# Mutating an antibody Fv against a phage protein

Target, a phage protein: MTEFDIGEFYIHGDAREVDGEFQAVIIMRAKPPLTTVTAHQVEKDRWFKTVDAAAVAAKEAAKALKTAVDSGALNS

Starting Fv, numbered sequentially along each chain: VH: QVQLVQSGAEVKKPGSSVKVSCKASGGILDNVSDSWVRQAPGQGLEYLGWIMSDFGLPKYNEKFKGRVTITADKSTSTAYMELSSLRSEDTAVYYCARQSLFDPGKTERPLYWGQGTMVTVSS VL: DVVMTQSPLSLPVTLGQPASISCRSSQSLLDEDGDTYLYWFQQRPGQSPRRLIYKVSNRASGVPDRFSGSGSGTDFTLKISRVEAEDVGVYYCMQAIQFPPTFGQGTKLEIK

A model of the two together, with the target as the first chain:
Amino acid sequence: MTEFDIGEFYIHGDAREVDGEFQAVIIMRAKPPLTTVTAHQVEKDRWFKTVDAAAVAAKEAAKALKTAVDSGALNS
Amino acid sequence: QVQLVQSGAEVKKPGSSVKVSCKASGGILDNVSDSWVRQAPGQGLEYLGWIMSDFGLPKYNEKFKGRVTITADKSTSTAYMELSSLRSEDTAVYYCARQSLFDPGKTERPLYWGQGTMVTVSS
Amino acid sequence: DVVMTQSPLSLPVTLGQPASISCRSSQSLLDEDGDTYLYWFQQRPGQSPRRLIYKVSNRASGVPDRFSGSGSGTDFTLKISRVEAEDVGVYYCMQAIQFPPTFGQGTKLEIK
């Protein structure tokens, strides 16, 4: 699992299954002593047939978020 | 085509605050970043900060040390920048800029700019 | 913060002739993944900025091919092969290797 440190949170990409399809999500985990964990669907208009395809997309999205946090949002 | 429309020009006294809005046509704020950049008359560009509202992640240029607050309201598709304790050197045009963070199938993500909001700080 | 230094600050050019703008950063803009976070923006009179070049040499969508970017490390160049009247405005380089993004002072391009 590739995990990125974005300051107040660690993030990583994951896939989840919904109704026989897969979603790409970014998991945000608060740093101890906080225990908050949230999931944020990304590429929500895209259909993924396999867990591996969703996981790859999620990993790319997590990296993109890390880059935006480190350098600012004008960095495309 | 996305259009970003900012609130109108403001004239403020030193020590007061200003809040500039930036509304995107046709959309809810999903997986976008909204950045704020300013330009003093005859001067260059200066970055204030940004927000990714879907993640609750604002980030600020330390130069402004708690004087800037960037927020978003998803129900109105609007981002806001508030600058407090205004000084004459805060006189500038303030721009918002928006980019989608996750735009799959593209090697370049489009970057859209608001029209700018003139804020004049004078005694 | 990373300091961005542009030269020249004023650039009068004859229509149809080439133009070149230099930008230097106070530290390398190369990241560990091999990307270089140097950007060029154009601001026409009375308008908002517009992105011309991203990551050193990639033209943004809708930017004419007479614009090109080059450079590495700390030294970068924007070139216009044949200046047209619509190119009048101020050009800014920007770094995005380290928050906050910072801009050069700007280069004002004018037709002489």

All structures and outcomes here are computed predictions, with no laboratory measurement behind them.

## Trial 1: heavy Ser33→Tyr + Trp50→Val + Arg109→His + light Pro101→Tyr

Heavy Ser33 (CDR-H1) grazes target Ala73, Trp50 (CDR-H2) covers target Ala68, Val69 and Ala73, and Arg109 (CDR-H3) hydrogen-bonds to target Ser76. Light Pro101 (CDR-L3) meets target Ser71 and Gly72. Is this variant predicted to bind worse than the incumbent, here the starting design?

Prediction: No, it is about equivalent, so the incumbent stays. Both tyrosines hydrogen-bond to the target's Gly72 backbone and touch Leu74, while the valine loses contact. Gains and losses may cancel.

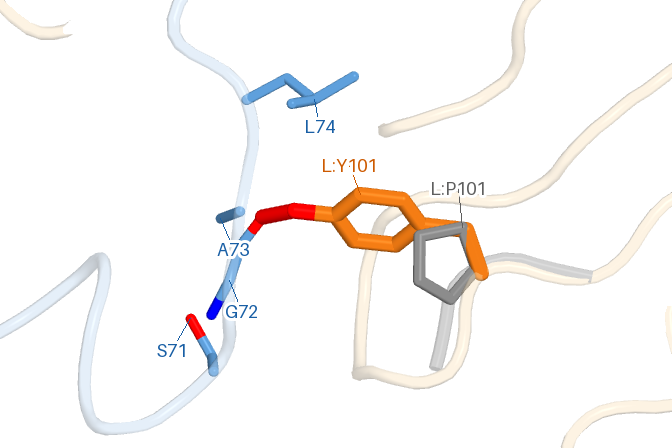
Light Pro101→Tyr near target Gly72 and Leu74 (blue), old side chain gray and new orange, with the old binder overlaid on the new pose. These views use one predicted model apiece and draw its polar contacts as dashes; the text follows the consensus of the predictions, so the two can differ.

## Trial 2: heavy Ile28→Thr + Pro104→Ser

Heavy Ile28 (CDR-H1) makes no lasting contact, and Pro104 (CDR-H3) rests against target Glu43. Could you say whether these mutations improve predicted affinity?

Prediction: Yes, modelled affinity improves, and both are carried forward. The serine hydrogen-bonds to target Glu43 and Arg46, while the threonine stays off the target. A hydroxyl plausibly suits this charged patch better than proline's ring, though neither mutation is tested alone.

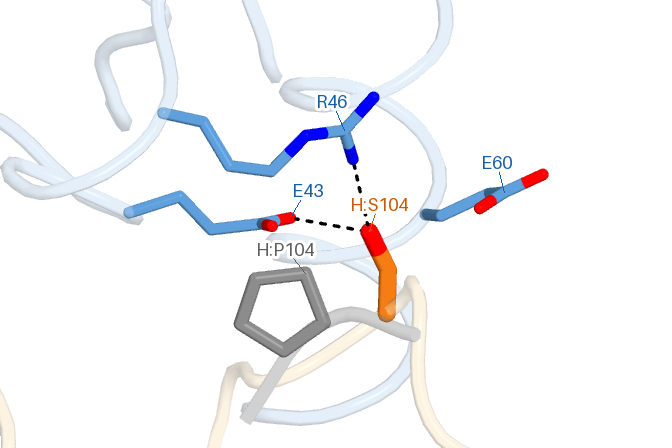
Heavy Pro104→Ser with target Glu43, Arg46 and Glu60.

## Trial 3: heavy Asn31→His + light Ala96→Asn

Heavy Asn31 (CDR-H1) touches target Val42 and bonds to the Glu43 backbone. Light Ala96 (CDR-L3) touches target Asn75, and its backbone bonds to target Ser71. What consequence do you predict for target engagement?

Prediction: Probably much weaker engagement. The histidine bonds to the target's Gln41 backbone instead, and the new asparagine trades target Asn75 for Gly72. CDR-H2 loses contacts with target Ile6, Ile26 and His40, suggesting that the larger side chains disturb the fit.

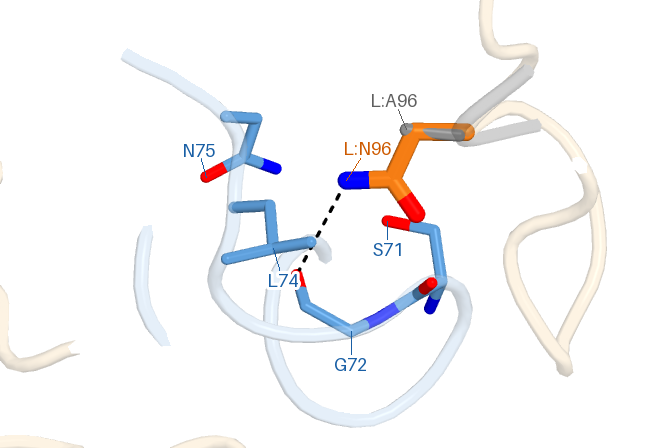
Light Ala96→Asn with target Ser71, Gly72 and Asn75.

## Trial 4: heavy Asp30→Arg + Phe55→Glu + Ser104→Gly + light Ala96→Ile

Heavy Asp30 (CDR-H1) touches target Lys44, and Phe55 (CDR-H2) nestles among target Ile26, Met28, His40 and Leu65. Heavy Ser104 and light Ala96 have the contacts described above. Where does this variant land relative to the incumbent?

Prediction: Below it. The pose shifts, the arginine leaves the target, and glycine drops serine's hydrogen bonds, though isoleucine still meets target Ser71 and Asn75. The glutamate reaches only target Phe9 and Met28, and a charge on that hydrophobic surface is a likely cost.

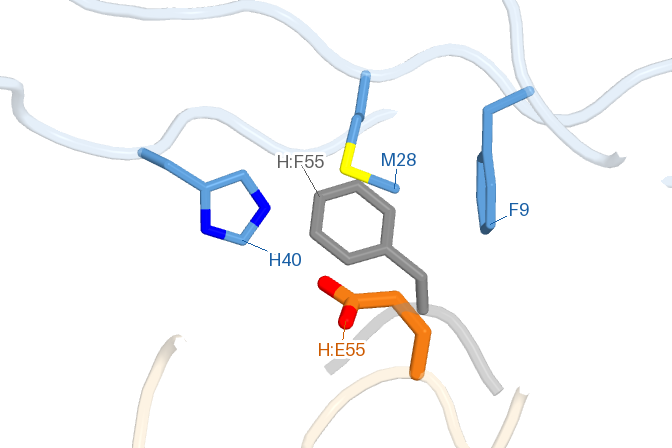
Heavy Phe55→Glu with target Phe9, Met28 and His40, the old binder overlaid on the new pose.

## Trial 5: heavy Ser104→Tyr + Leu111→Phe + light Met94→Tyr + Ile97→Asn

Heavy Ser104 bonds to the charged patch. Heavy Leu111 (CDR-H3) and light Met94 (CDR-L3) touch target Leu74, and light Ile97 grazes target Asp70 and Ser71. Is this variant expected to outperform the incumbent at binding?

Prediction: No, it underperforms by a wide margin. Heavy Tyr104 touches target Glu43 without hydrogen bonding, and light Asn97 remains peripheral. The other new rings both meet target Leu74 and may crowd its pocket.

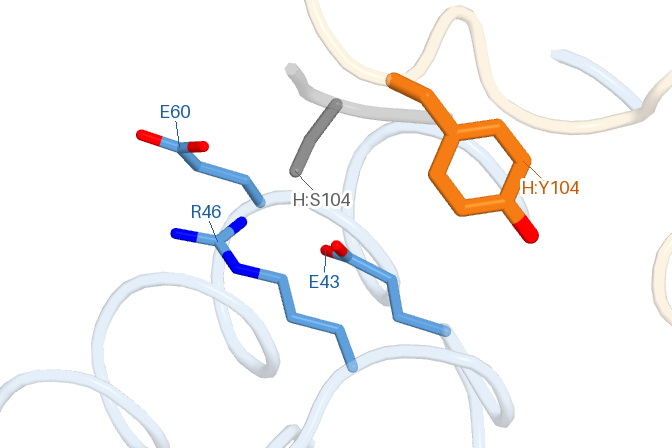
Heavy Ser104→Tyr with target Glu43, Arg46 and Glu60.

## Trial 6: heavy Leu101→Tyr + Phe102→Pro + Arg109→Lys + light Ala96→Ser

In CDR-H3, heavy Leu101 touches target Ala68, Phe102 spans target Ile26, Val42, Ala61, Ala64 and Leu65, and Arg109 bonds to target Ser76. Light Ala96 meets target Ser71 and Asn75. Is this variant predicted to bind worse than the incumbent?

Prediction: Yes, it is worse. Proline reaches only target Ala64 and Ala68, tyrosine and lysine make glancing contact, and serine loses target Asn75. Losing phenylalanine's broad hydrophobic coverage probably contributes.

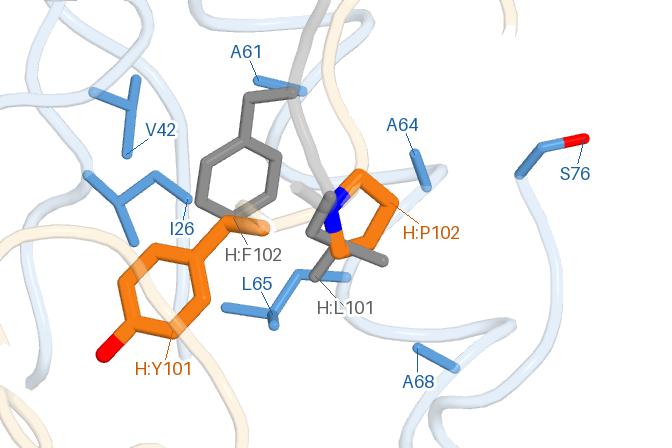
Heavy Leu101→Tyr + Phe102→Pro with target Val42, Ala64, Leu65 and Ala68.

## Trial 7: heavy Gln99→Arg + Thr107→Gly

In CDR-H3, heavy Gln99 brushes target Ala73, Leu74 and Ser76, while heavy Thr107 has no stable contact. Could you say whether these mutations improve predicted affinity?

Prediction: No, modelled affinity is steady, and neither is kept. The arginine lies against target Ser76, but the light chain loses contacts with target Asn75 and Ser76, perhaps an even trade.

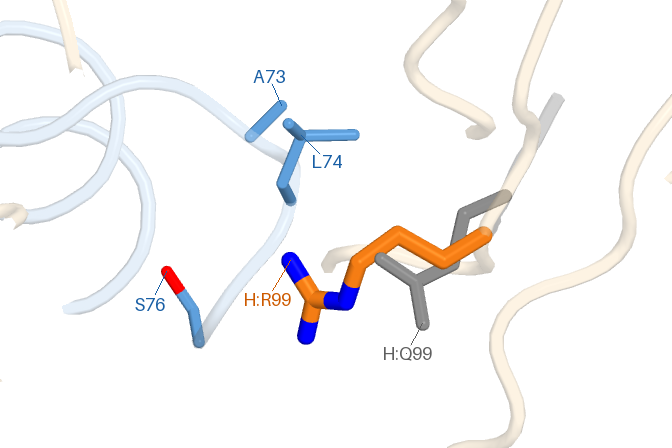
Heavy Gln99→Arg with target Ala73, Leu74 and Ser76.

## Trial 8: heavy Ser35→Met + Asp54→Gln + Gln99→Asn + Ser104→Gln

Heavy Ser35 (CDR-H1) touches target Leu74, and the heavy Asp54 backbone (CDR-H2) bonds to target His40. Heavy Gln99 skims the target's C-terminal tail, and heavy Ser104 bonds to the charged patch. What do you predict for target engagement?

Prediction: Probably no change, so the incumbent stays. Heavy Met35 adds target Ala73, Gln54 adds a bond to the target's Gln41 backbone, and heavy Asn99 still only skims. These gains may offset the hydrogen bonds lost at heavy 104.

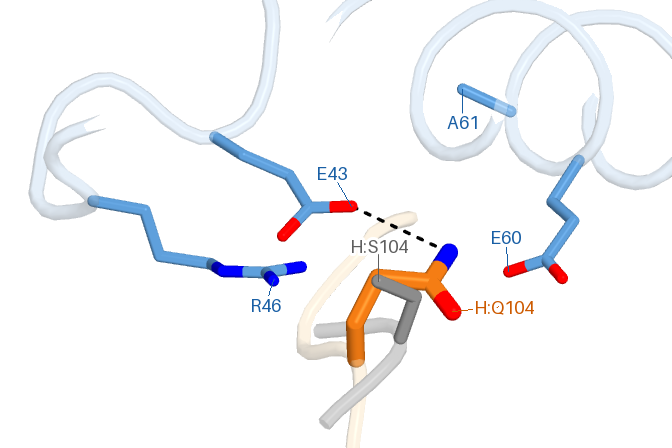
Heavy Ser104→Gln with target Glu43, Arg46 and Glu60.

## Trial 9: heavy Asp30→Tyr + Phe55→Asn + Gln99→Tyr + light Ala96→Ser

Heavy Asp30 touches target Lys44, and heavy Phe55 covers the hydrophobic surface around target Met28. Heavy Gln99 and light Ala96 border the tail. Where does this variant land relative to the incumbent?

Prediction: Far below it. No reliable pose emerges, so contacts cannot explain the result. Replacing heavy Phe55 with a polar residue, as in trial 4, is one suspect.

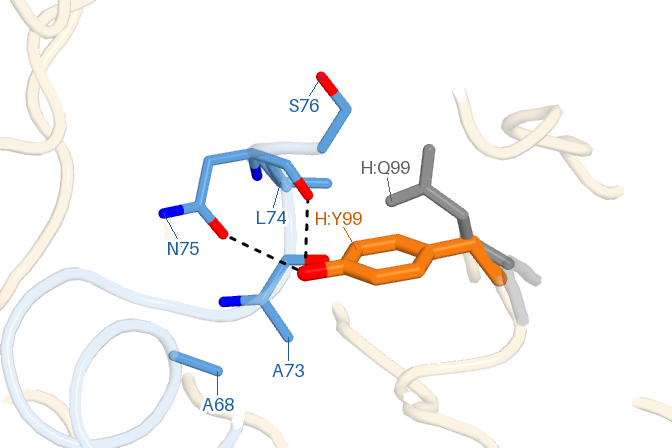
Heavy Gln99→Tyr with target Ala73, Leu74, Asn75 and Ser76.

## Trial 10: heavy Asn31→Tyr + Leu101→Ile

Heavy Asn31 meets target Val42 and Glu43, and heavy Leu101 touches target Ala68. Is this variant expected to outperform the incumbent at binding?

Prediction: No, it underperforms. The tyrosine bonds to target His40 instead, and the isoleucine moves to target Leu65. Heavy Ser35 loses target Leu74, and heavy Trp50 loses target Ala68 and Ala73, so the new shapes may unsettle packing elsewhere.

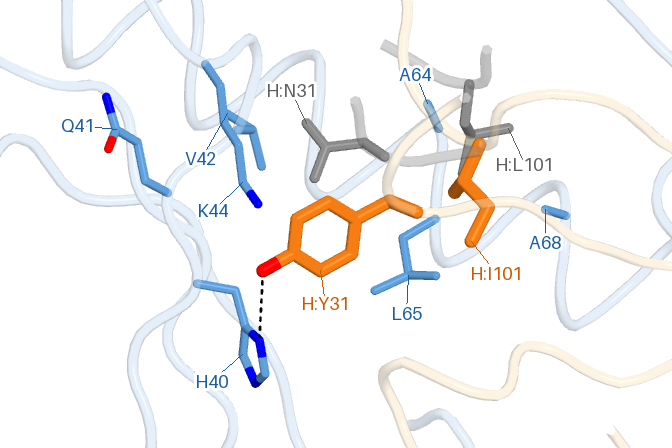
Heavy Asn31→Tyr + Leu101→Ile with target His40, Val42, Leu65 and Ala68.

## Trial 11: heavy Ser33→Ala + Pro58→Thr + Gln99→Met + light Glu32→Asp

Heavy Ser33 and Gln99 only graze the tail. Heavy Pro58 (CDR-H2) and light Glu32 (CDR-L1) make no lasting contact. Is this variant predicted to bind worse than the incumbent?

Prediction: No, it is far better and becomes the incumbent. The methionine settles against target Ala73 and Asn75, and heavy framework Trp113 reaches target Leu74. A flexible nonpolar side chain may fit beside the tail better than an amide. The other mutated residues gain no contacts but could help indirectly.

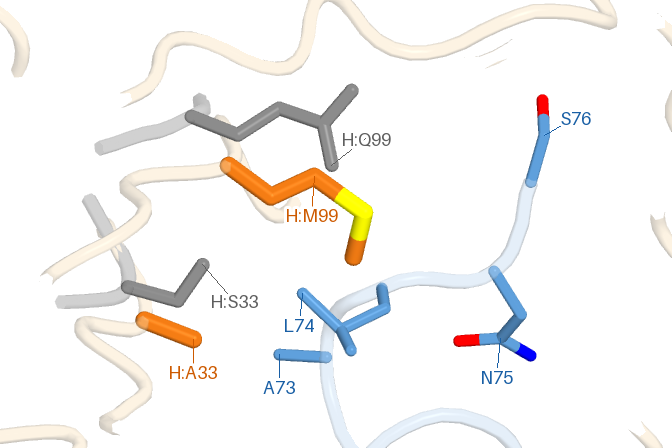
Heavy Ser33→Ala + Gln99→Met with target Ala73, Leu74 and Asn75.

## Trial 12: heavy Asn31→Tyr + Met99→His + Thr107→Ser + light Tyr37→Glu

Heavy Asn31 now only brushes target Gln41 to Glu43, Met99 meets target Ala73 and Asn75, and Thr107 grazes target Ser76. Light Tyr37 (CDR-L1) touches target Thr67. Could you say whether these mutations improve predicted affinity?

Prediction: No, modelled affinity drops. The new tyrosine reaches target Gln41 and Lys44, while serine and glutamate make little or no contact. Histidine swaps methionine's packing for hydrogen bonds to the tail's backbone, and heavy Trp113 loses target Leu74. Those bonds may not repay the lost packing.

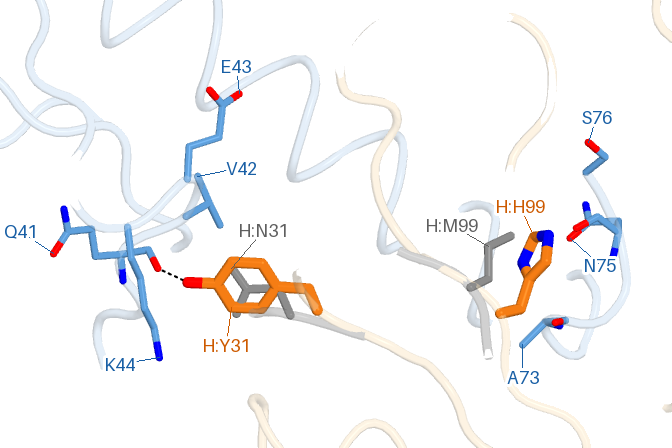
Heavy Asn31→Tyr + Met99→His with target Gln41, Lys44, Ala73 and Asn75.

## Trial 13: light Tyr39→Leu + Tyr54→His

Light Tyr39 (CDR-L1) rests against target Asn75, and light Tyr54 (framework) against target Ser76. What consequence do you predict for target engagement?

Prediction: Probably no change, and the incumbent stays. Each replacement keeps the same partner, suggesting that neither contact requires tyrosine.

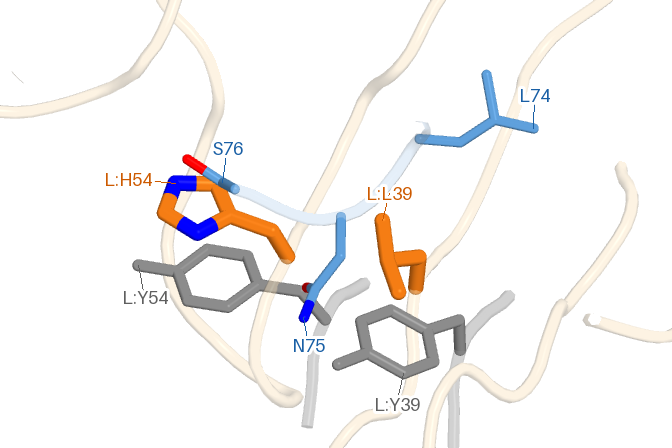
Light Tyr39→Leu + Tyr54→His with target Asn75 and Ser76.

## Trial 14: light Tyr54→Arg + Lys55→Leu

Light Tyr54 touches target Ser76, whose backbone hydrogen-bonds to light Lys55 (CDR-L2). Where does this variant land relative to the incumbent?

Prediction: On par, so it is not kept. The leucine loses contact, but the arginine both touches target Ser76 and bonds to its backbone. One positively charged donor apparently substitutes for another.

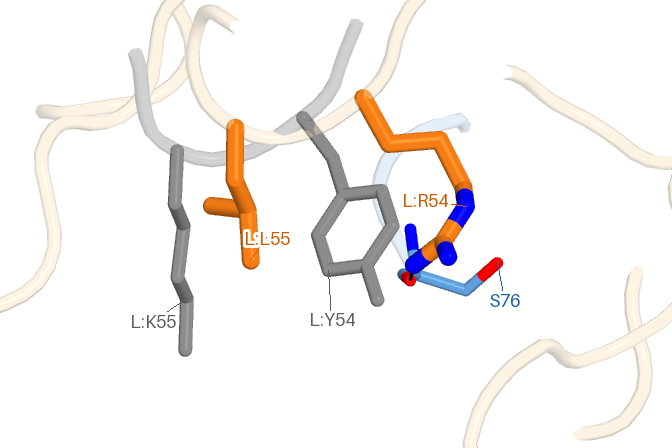
Light Tyr54→Arg + Lys55→Leu with target Ser76.

## Trial 15: light Tyr37→Glu + Pro101→Val

Light Tyr37 touches target Thr67, and light Pro101 meets target Ser71 and Gly72. Is this variant expected to outperform the incumbent at binding?

Prediction: No, they perform alike, and the incumbent stays. The glutamate only grazes target Asn75, while the valine keeps target Gly72 and bonds backbone to backbone with target Ser71. The lost tyrosine contact seems dispensable or compensated.

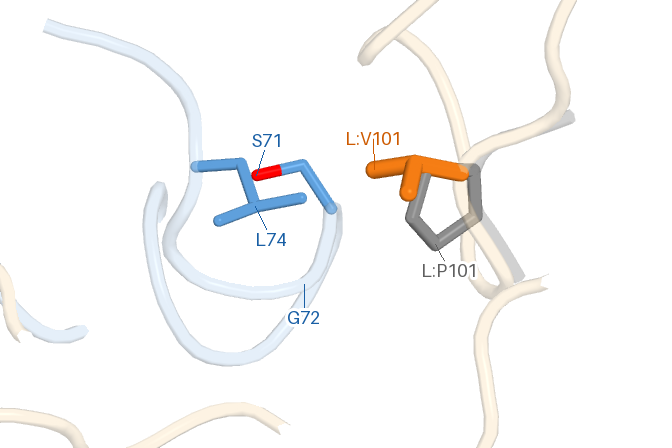
Light Pro101→Val with target Ser71, Gly72 and Leu74.

## The resulting design

The overall best comes from trial 11 and is predicted to bind far better than the start. It carries heavy Ile28→Thr + Ser33→Ala + Pro58→Thr + Gln99→Met + Pro104→Ser + light Glu32→Asp.

Its sequence: VH: QVQLVQSGAEVKKPGSSVKVSCKASGGTLDNVADSWVRQAPGQGLEYLGWIMSDFGLTKYNEKFKGRVTITADKSTSTAYMELSSLRSEDTAVYYCARMSLFDSGKTERPLYWGQGTMVTVSS VL: DVVMTQSPLSLPVTLGQPASISCRSSQSLLDDDGDTYLYWFQQRPGQSPRRLIYKVSNRASGVPDRFSGSGSGTDFTLKISRVEAEDVGVYYCMQAIQFPPTFGQGTKLEIK

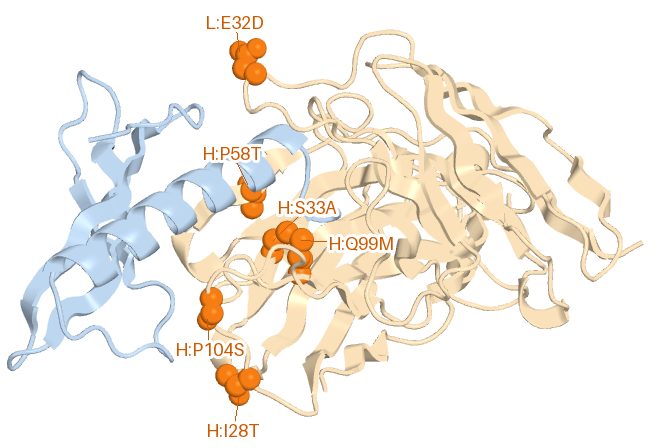
The final complex, with the target pale blue, the binder pale orange and side chains that differ from the start as orange spheres.

## What this target wants

Every trial combines mutations, so preferences at single positions are inferences.

The predictions favor large hydrophobic side chains on the target surface around Ile26, Met28 and Leu65, supplied by heavy Phe55 and Phe102 with Met52 and Leu57. They also favor enclosing target Leu74 with heavy Ser35, Tyr47, Leu111 and Trp113 and light Met94, with nonpolar heavy Met99 alongside the tail. Near target Glu43 and Arg46 they favor serine at heavy 104, although glutamine is tolerated in one combination. Light 37, 39, 54, 55 and 101 can accept substitutions without evident gain.

The predictions argue against polar residues at heavy 55, proline at heavy 102, and aromatic rings at heavy 111 and light 94 together. They also favor keeping heavy Asn31, heavy Leu101 and the small light Ala96, since every variant that replaces any of them fares worse.